# A helical minibinder against an ArnR1-like winged helix-turn-helix domain

A leucine on a target helix sits in the middle of this site, with arginines nearby, a proline and serine on another helix, and lysines at the edge. The target is an ArnR1-like winged helix-turn-helix domain-containing protein from Candidatus Moranbacteria, possibly just one domain of it. The binder has 91 residues and faces the site with its first two helices.

Target sequence: MSTNRYSRIIAVLADTKRPLSILLLTRRVNERYLKEYAPSLVGGDVKILIAQGFIEIDDKKCFLLTSLGITCSEANGEKDRSNDRFCLV

Starting binder: DELIEDVRIVRRYLQNPKASKDDLNILFDVIENIVDRFKSKKAKKEVKKLLRKARRAQKAAEKNPSALRDYRRLRIRLAELLKRAVKEELQ

Backbone model:
Amino acid sequence: MSTNRYSRIIAVLADTKRPLSILLLTRRVNERYLKEYAPSLVGGDVKILIAQGFIEIDDKKCFLLTSLGITCSEANGEKDRSNDRFCLV
Amino acid sequence: DELIEDVRIVRRYLQNPKASKDDLNILFDVIENIVDRFKSKKAKKEVKKLLRKARRAQKAAEKNPSALRDYRRLRIRLAELLKRAVKEELQ
């Protein structure tokens, strides 16, 4: 599993500034980063990010960043293209 | 609203004969979430009934490749029903 995919998911959620379904999240990650990730692959990543406290799920089964996720996205933006490790603050 | 875009994506996957099992399971869960928010009890019942048939057909196709054609036909019927049901919900 690539750590870059976690940061890509977080970056998309930070940029859209509204909750996204798994289908829209996957589409936007693929469009922004020129990837063809399957929804099931991104879904597995999101489950991990929820367990780690970066993402939460709303009552419509859409995903948004927690406060920790927002902090992570801001730290990753400052270290643009240095994505060897996930969420270094 | 993101509903129209979600339905469009769902229908594309349902109509794709190469869509994977894991992706289709995600789609079925998304359809169920959308349908649970329908106001029309008739539309909710119709979509849920066809969704149950599609889930059963998927399991049959896993055990017997000869069941794949019927499963794919059910997916196409589900895509058409979902389009109609969402259109009625937005009126």
């Amino acid at each position: 599993m690539s750590t870059n995919r976690y940061s890509r998911i977080i970056a998309v959620l930070a940029d859209t500034k509204r909750p996204l379904s798994i289908l829209l999240l996957t589409r936007r990650v693929n469009e922004r980063y020129l990837k063809e990730y399957a929804p099931s692959l991104v879904g597995g990543d999101v489950k991990i990010l929820i367990a780690q406290g970066f993402i939460e799920i709303d009552d419509k089964k859409c995903f948004l960043l927690t406060s920790l996720g927002i902090t992570c996205s801001e730290a990753n933006g400052e270290k643009d293209r240095s994505n060897d490790r996930f969420c270094l603050v | 609203d993101e509903l129209i875009e979600d339905v469009r994506i769902v229908r594309r996957y349902l109509q794709n004969p190469k869509a994977s099992k894991d992706d289709l399971n995600i789609l079925f869960d998304v359809i169920e979430n959308i349908v649970d928010r329908f106001k029309s009890k008739k539309a909710k019942k119709e979509v849920k009934k066809l969704l149950r048939k599609a889930r059963r057909a998927q399991k049959a196709a896993e055990k017997n490749p000869s069941a794949l054609r019927d499963y794919r036909r059910l997916r196409i019927r589900l895509a058409e029903l979902l389009k109609r049901a969402v259109k009625e919900e937005l009126q």

Nothing here is measured: every structure and effect on binding is a computed prediction. Each variant is built on, and compared with, the working design, meaning the best so far. Replacements are always in the binder.

## 1. D23E

Binder D23, on helix 2, rests against target P39 and hydrogen bonds to target S40, including its backbone. If D23E is made, the binder is predicted to bind much worse, with no reliable placement on the target. Glutamate keeps the charge but adds a methylene, which probably carries the carboxylate past the spot where those bonds can form.

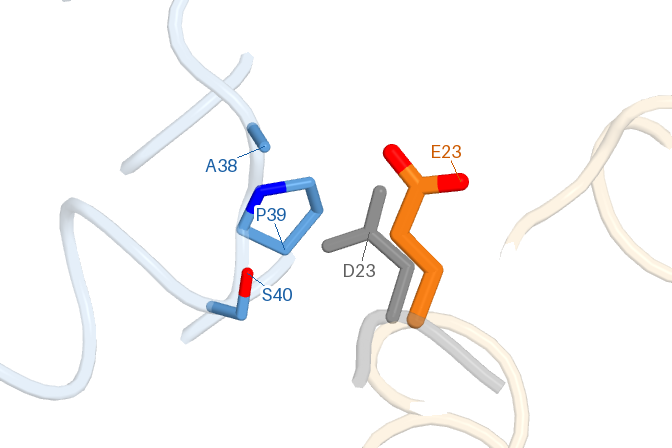
D23E beside target A38, P39 and S40, with the old side chain gray, the new one orange and target residues blue. In every panel, a dashed line is a polar contact in that particular model; only those that persist from model to model count as bonds in the text.

## 2. V10I and L27T

Binder V10 on helix 1 and L27 on helix 2 each only graze target L23. If you make V10I and L27T, predicted binding goes up sharply, and this variant becomes the working design.

I10 now packs against target L23, while T27 still only brushes it. Elsewhere, binder Y13 reaches target L23, binder I26 reaches target P39, and binder E5 forms a salt bridge with target R28. Isoleucine's extra carbon plausibly completes a hydrophobic cradle for the leucine, though the two replacements cannot be credited separately.

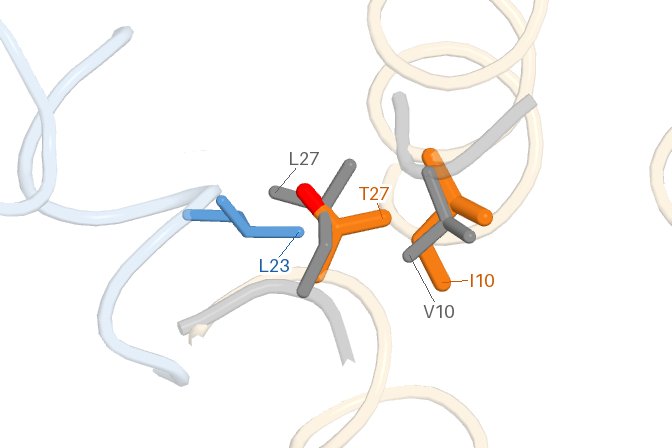
V10I and L27T around target L23.

## 3. D6L and I10D

On helix 1, binder D6 hydrogen bonds to target S21 and binder I10 packs against target L23. After D6L and I10D, modelled binding deteriorates severely, and no dependable arrangement of the complex emerges. Leucine cannot make the side-chain hydrogen bond, and aspartate puts a charge against a hydrophobic surface. Either mismatch could be responsible.

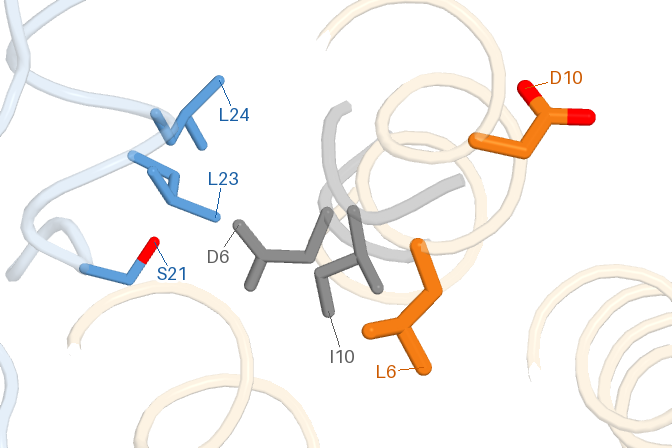
D6L and I10D with target S21, L23 and L24.

## 4. Y13G and R37E

Binder Y13 lies against target L23 and P39, and binder R37 against target K60. The Y13G, R37E variant is predicted to underperform the working design by a wide margin, and its position on the target is uncertain. Glycine removes the ring and tends to destabilize helices. That seems a likelier cause than an acid near a lysine, but neither replacement is tested alone.

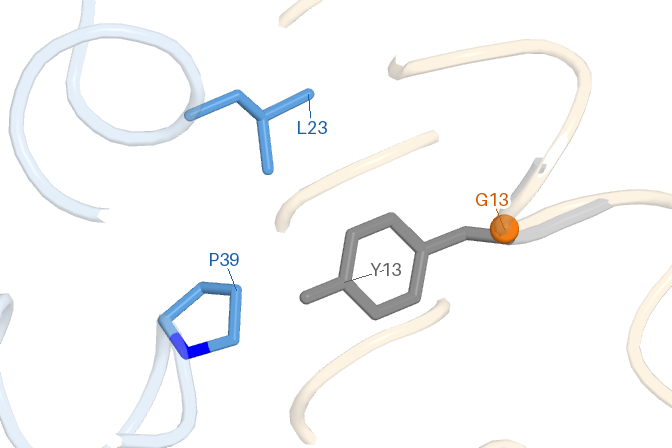
Y13G with target L23 and P39, the variant laid onto the earlier design's pose.

## 5. I26F and V30I

On helix 2, binder I26 contacts target P39 and S40, and binder V30 contacts target L23. Predicted binding with I26F and V30I worsens greatly, leaving no trustworthy model of the complex. Both side chains stay hydrophobic but grow, so this face of the helix may have little spare room.

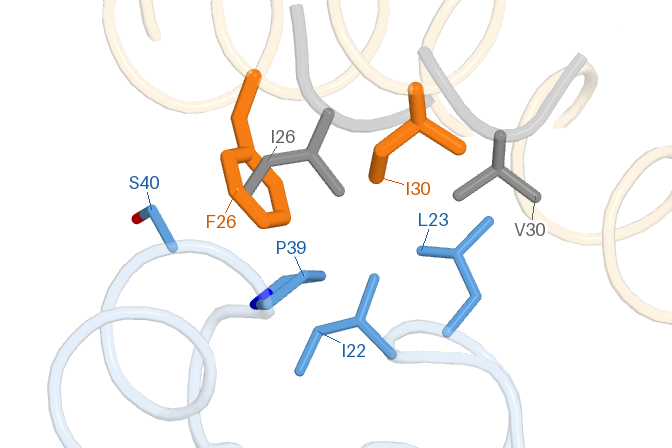
I26F and V30I with target I22, L23, P39 and S40.

## 6. D23Q

Binder D23 is the aspartate that sits against target P39 and hydrogen bonds to target S40. The modelled interaction of the D23Q variant loses much strength against the working design, and the binder finds no convincing placement. Glutamine and glutamate differ in charge but share their extra length, which suggests that this spot needs aspartate's short reach.

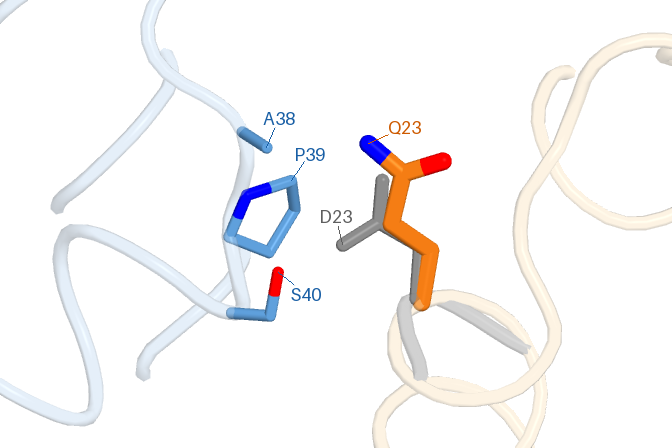
D23Q with target A38, P39 and S40, the variant laid onto the earlier design's pose.

## 7. I9L and T27F

Binder I9 packs against target L23, L24 and R27, while binder T27 has only a glancing contact with target L23. With I9L and T27F made, the binder is expected to bind far worse, and how it would dock is unclear. Leucine reshapes a central side chain, and phenylalanine adds a ring between the partners. Either could disturb the fit around the target leucine.

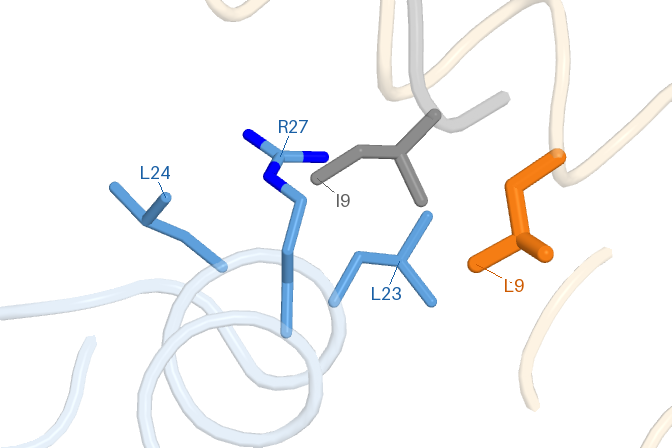
I9L with target L23, L24 and R27.

## 8. R12K and V30A

Binder R12 lies near the like charge of target R27, and binder V30 packs against target L23. Make R12K and V30A, and computed binding goes down.

K12 has no lasting contact with the target. A30 only skims target L23, and binder Y13 loses its contact with that leucine. Looser packing may outweigh any relief of repulsion, although the effects of the two replacements are not separated.

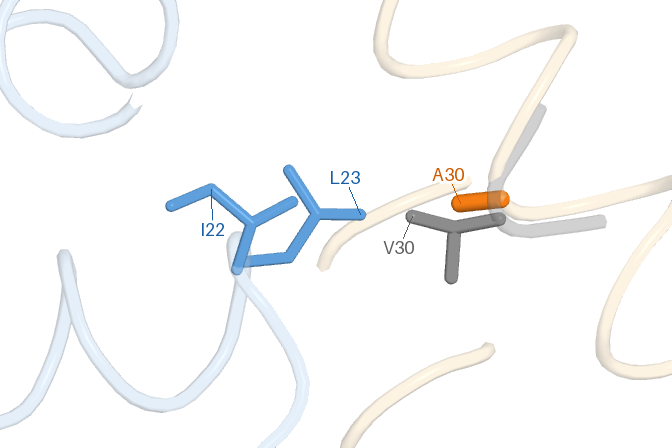
V30A with target I22 and L23.

## 9. D6N and V30Y

Binder D6 hydrogen bonds to target S21, and binder V30 sits against target L23. Predicted binding after D6N and V30Y deteriorates steeply, with no well-defined complex. Asparagine can still hydrogen bond but gives up a negative charge facing an arginine-rich region, while tyrosine may be too bulky for the space beside the leucine. Both explanations remain open.

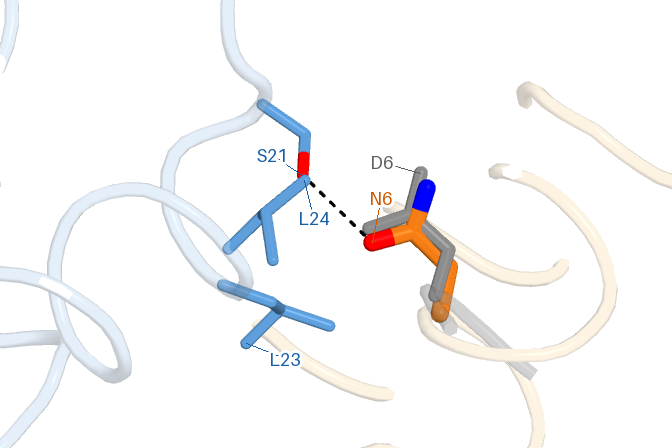
D6N with target S21, L23 and L24.

## 10. E2M and V30I

Binder E2, at the start of helix 1, lies against target R18, and binder V30 against target L23. In the prediction, the E2M, V30I variant falls far short of the working design.

M2 touches target R18, L20 and L24, and I30 keeps the contact with target L23, so the contacts do not explain the drop. Losing an acid near an arginine may matter, as may V30I, which variant 5 also carries.

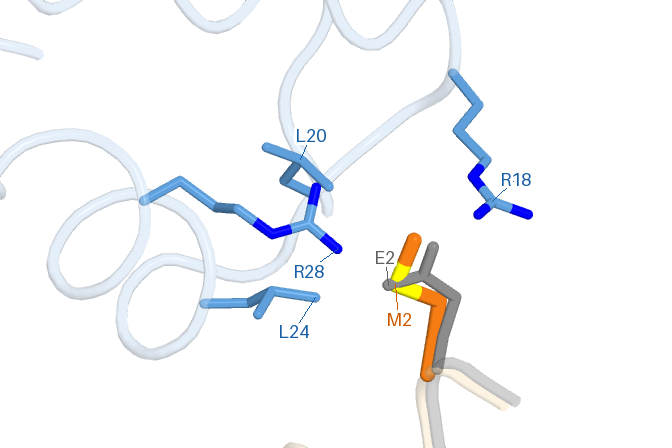
E2M with target R18, L20, L24 and R28.

## 11. D22N and D23E

Binder D22 only just reaches target S40, while its neighbor D23 hydrogen bonds to that serine and contacts target P39. Modelled binding with D22N and D23E worsens drastically, and the binder has no reliable position. D23E does this alone in variant 1, so the result says only that D22N does not rescue it.

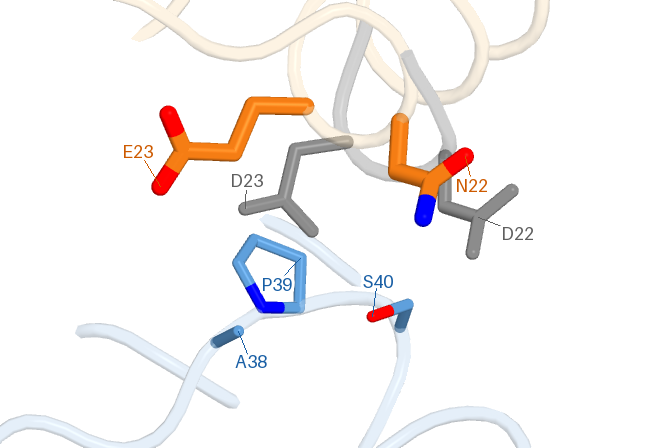
D22N and D23E with target A38, P39 and S40.

## 12. E2D and I26F

Binder E2 contacts target R18, and binder I26 rests on target P39 and S40. The predicted interaction of the E2D, I26F variant is far weaker than that of the working design, with no credible docked structure. I26F also appears in variant 5, which raises the suspicion that a rigid ring fits poorly against the proline and serine.

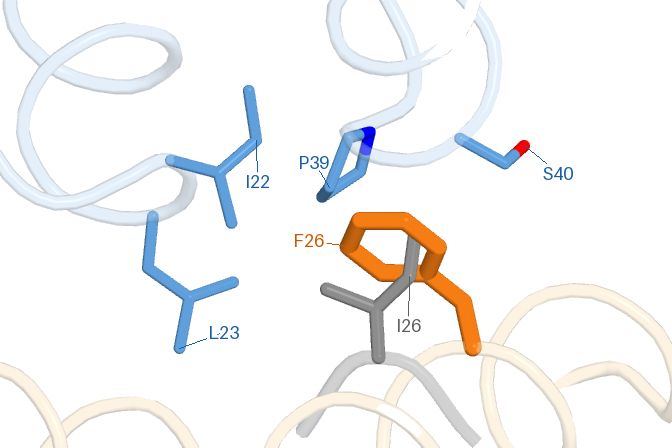
I26F with target I22, L23, P39 and S40.

## 13. E5N and Y13F

Binder E5 packs against target L24 and forms a salt bridge with target R28, and binder Y13 touches target L23 and P39. If E5N and Y13F are made, the binder is predicted to bind much worse.

F13 keeps the tyrosine's packing. N5 still touches target L24, but the salt bridge is gone. The lost charge is the more visible cause, though a role for the tyrosine hydroxyl cannot be excluded.

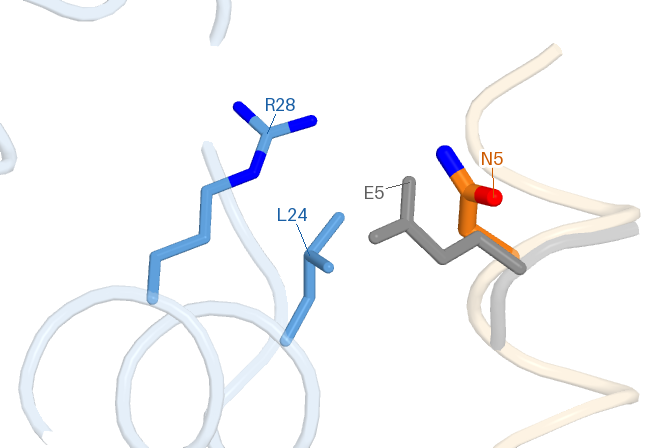
E5N with target L24 and R28.

## 14. E2D

Binder E2 lies against target R18 without a salt bridge in the working design. If you make E2D alone, predicted binding goes up, and the replacement joins the working design.

D2 forms a salt bridge with target R18 and packs against target L24. The shorter, less flexible side chain probably holds its carboxylate better placed for the arginine. This result also points to I26F as the source of the loss in variant 12.

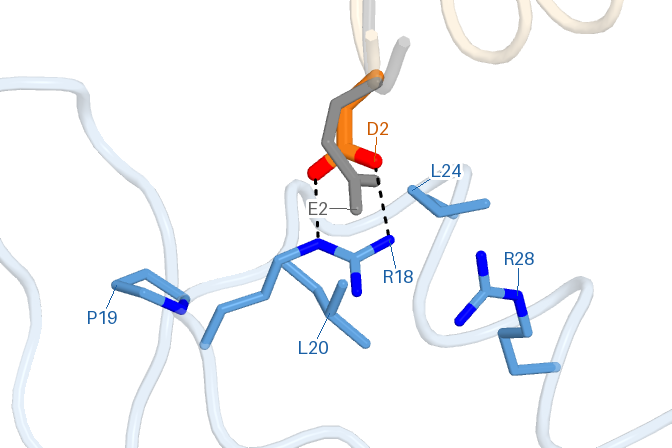
E2D with target R18, P19, L20, L24 and R28.

## 15. E5L and I26Y

Binder E5 touches target L24 and pairs with target R28, and binder I26 packs against target P39 and S40. After E5L and I26Y, computed binding deteriorates heavily.

L5 keeps the contact with target L24 but cannot form the salt bridge. Y26 touches target I22, S40 and G43 and no longer P39, and binder R37 leaves target K60. The lost charge echoes variant 13 and the added ring echoes variant 12, so both may contribute.

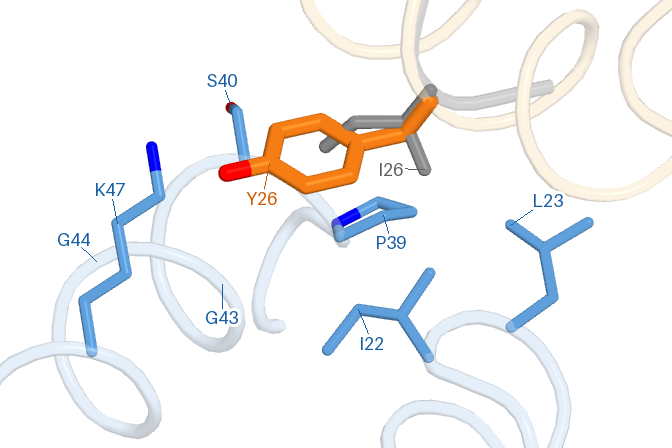
I26Y with target I22, L23, P39, S40, G43, G44 and K47.

## 16. D6E and V30S

Binder D6 hydrogen bonds to target S21, and binder V30 packs against target L23. The D6E, V30S variant is predicted to outperform the working design, and it takes over that role.

E6 keeps the hydrogen bond and S30 still contacts the leucine, while binder Y13 loses target L23 and binder R37 loses target K60. These contacts do not account for the gain. Glutamate suits a helix better than aspartate and serine avoids bulk, but neither replacement is isolated.

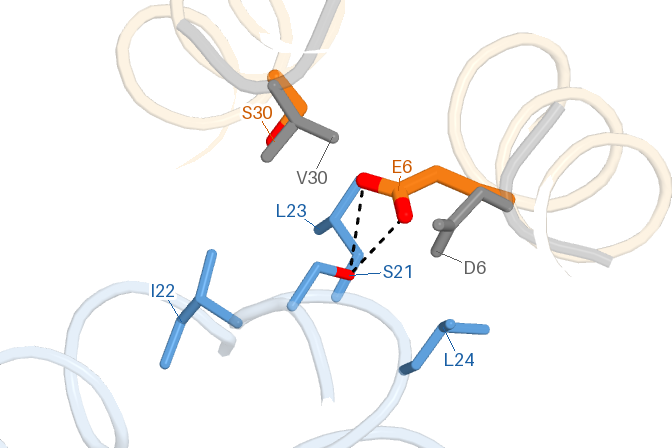
D6E and V30S with target S21, I22, L23 and L24.

## 17. A43R and R52K

Binder A43 and R52, on helix 3, make no sustained contact with the target. Predicted binding with A43R and R52K holds about level, and the working design is unchanged.

Neither new side chain engages the target, which likely explains the result. Binder D2 gains a salt bridge with target R28 and binder E6 touches target L23 and L24, without evident benefit.

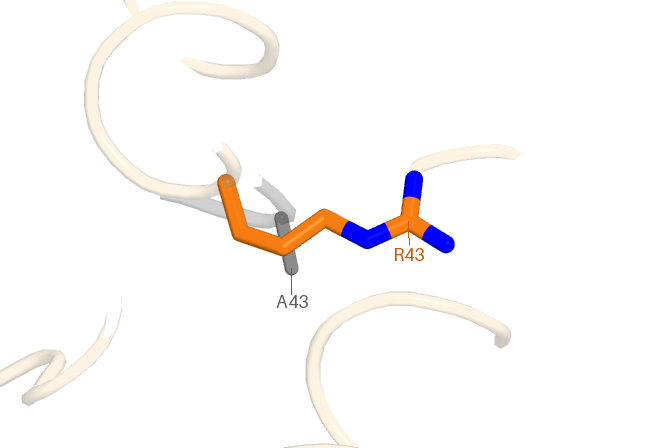
A43R, with no target residue close enough to be drawn.

## 18. E62R and E80N

Binder E62 on helix 3 and E80 on helix 4 have no persistent target contact. The modelled interaction of the E62R, E80N variant keeps roughly the strength of the working design, and the replacements are not adopted.

R62 and N80 also stay off the interface, although binder E6 picks up a contact with target L24. These charges are probably too remote to matter.

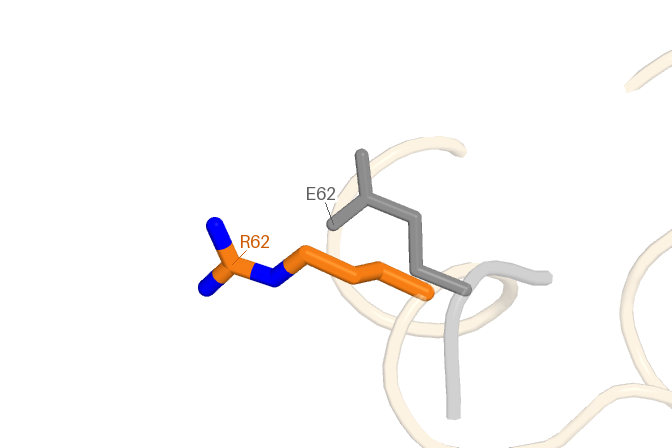
E62R, with no target residue near enough to be drawn.

## The final design

The best design is variant 16, carrying E2D, D6E, V10I, L27T and V30S. Its interface is modelled with confidence, and it is predicted to bind far better than the starting binder.

Final binder: DDLIEEVRIIRRYLQNPKASKDDLNITFDSIENIVDRFKSKKAKKEVKKLLRKARRAQKAAEKNPSALRDYRRLRIRLAELLKRAVKEELQ

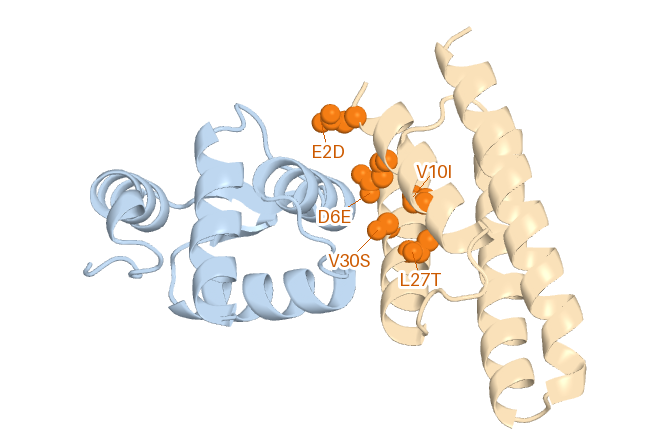
The whole final complex, with the target pale blue, the binder pale orange and side chains that differ from the start as orange spheres.

## What this target wants

The predictions favor close packing around target L23, supplied by binder I9 and I10, with modestly sized side chains such as threonine at binder position 27 and serine at 30. Small size alone is no guarantee, since the variant with alanine at 30 does worse. At target P39 and S40, they favor binder Y13 and I26 for packing and a short aspartate at binder position 23 for hydrogen bonding.

Along helix 1 they favor acids: binder D2 for target R18, E5 for target R28 and E6 for target S21. The evidence is cleanest for aspartate at binder positions 2 and 23, since the other preferences rest on paired replacements.

The changes to avoid, by these predictions, are lengthening binder D23, placing aromatic rings at binder positions 26, 27 or 30, neutralizing those helix 1 acids, and putting a charge against target L23. The positions sampled on binder helices 3 and 4 appear to tolerate change.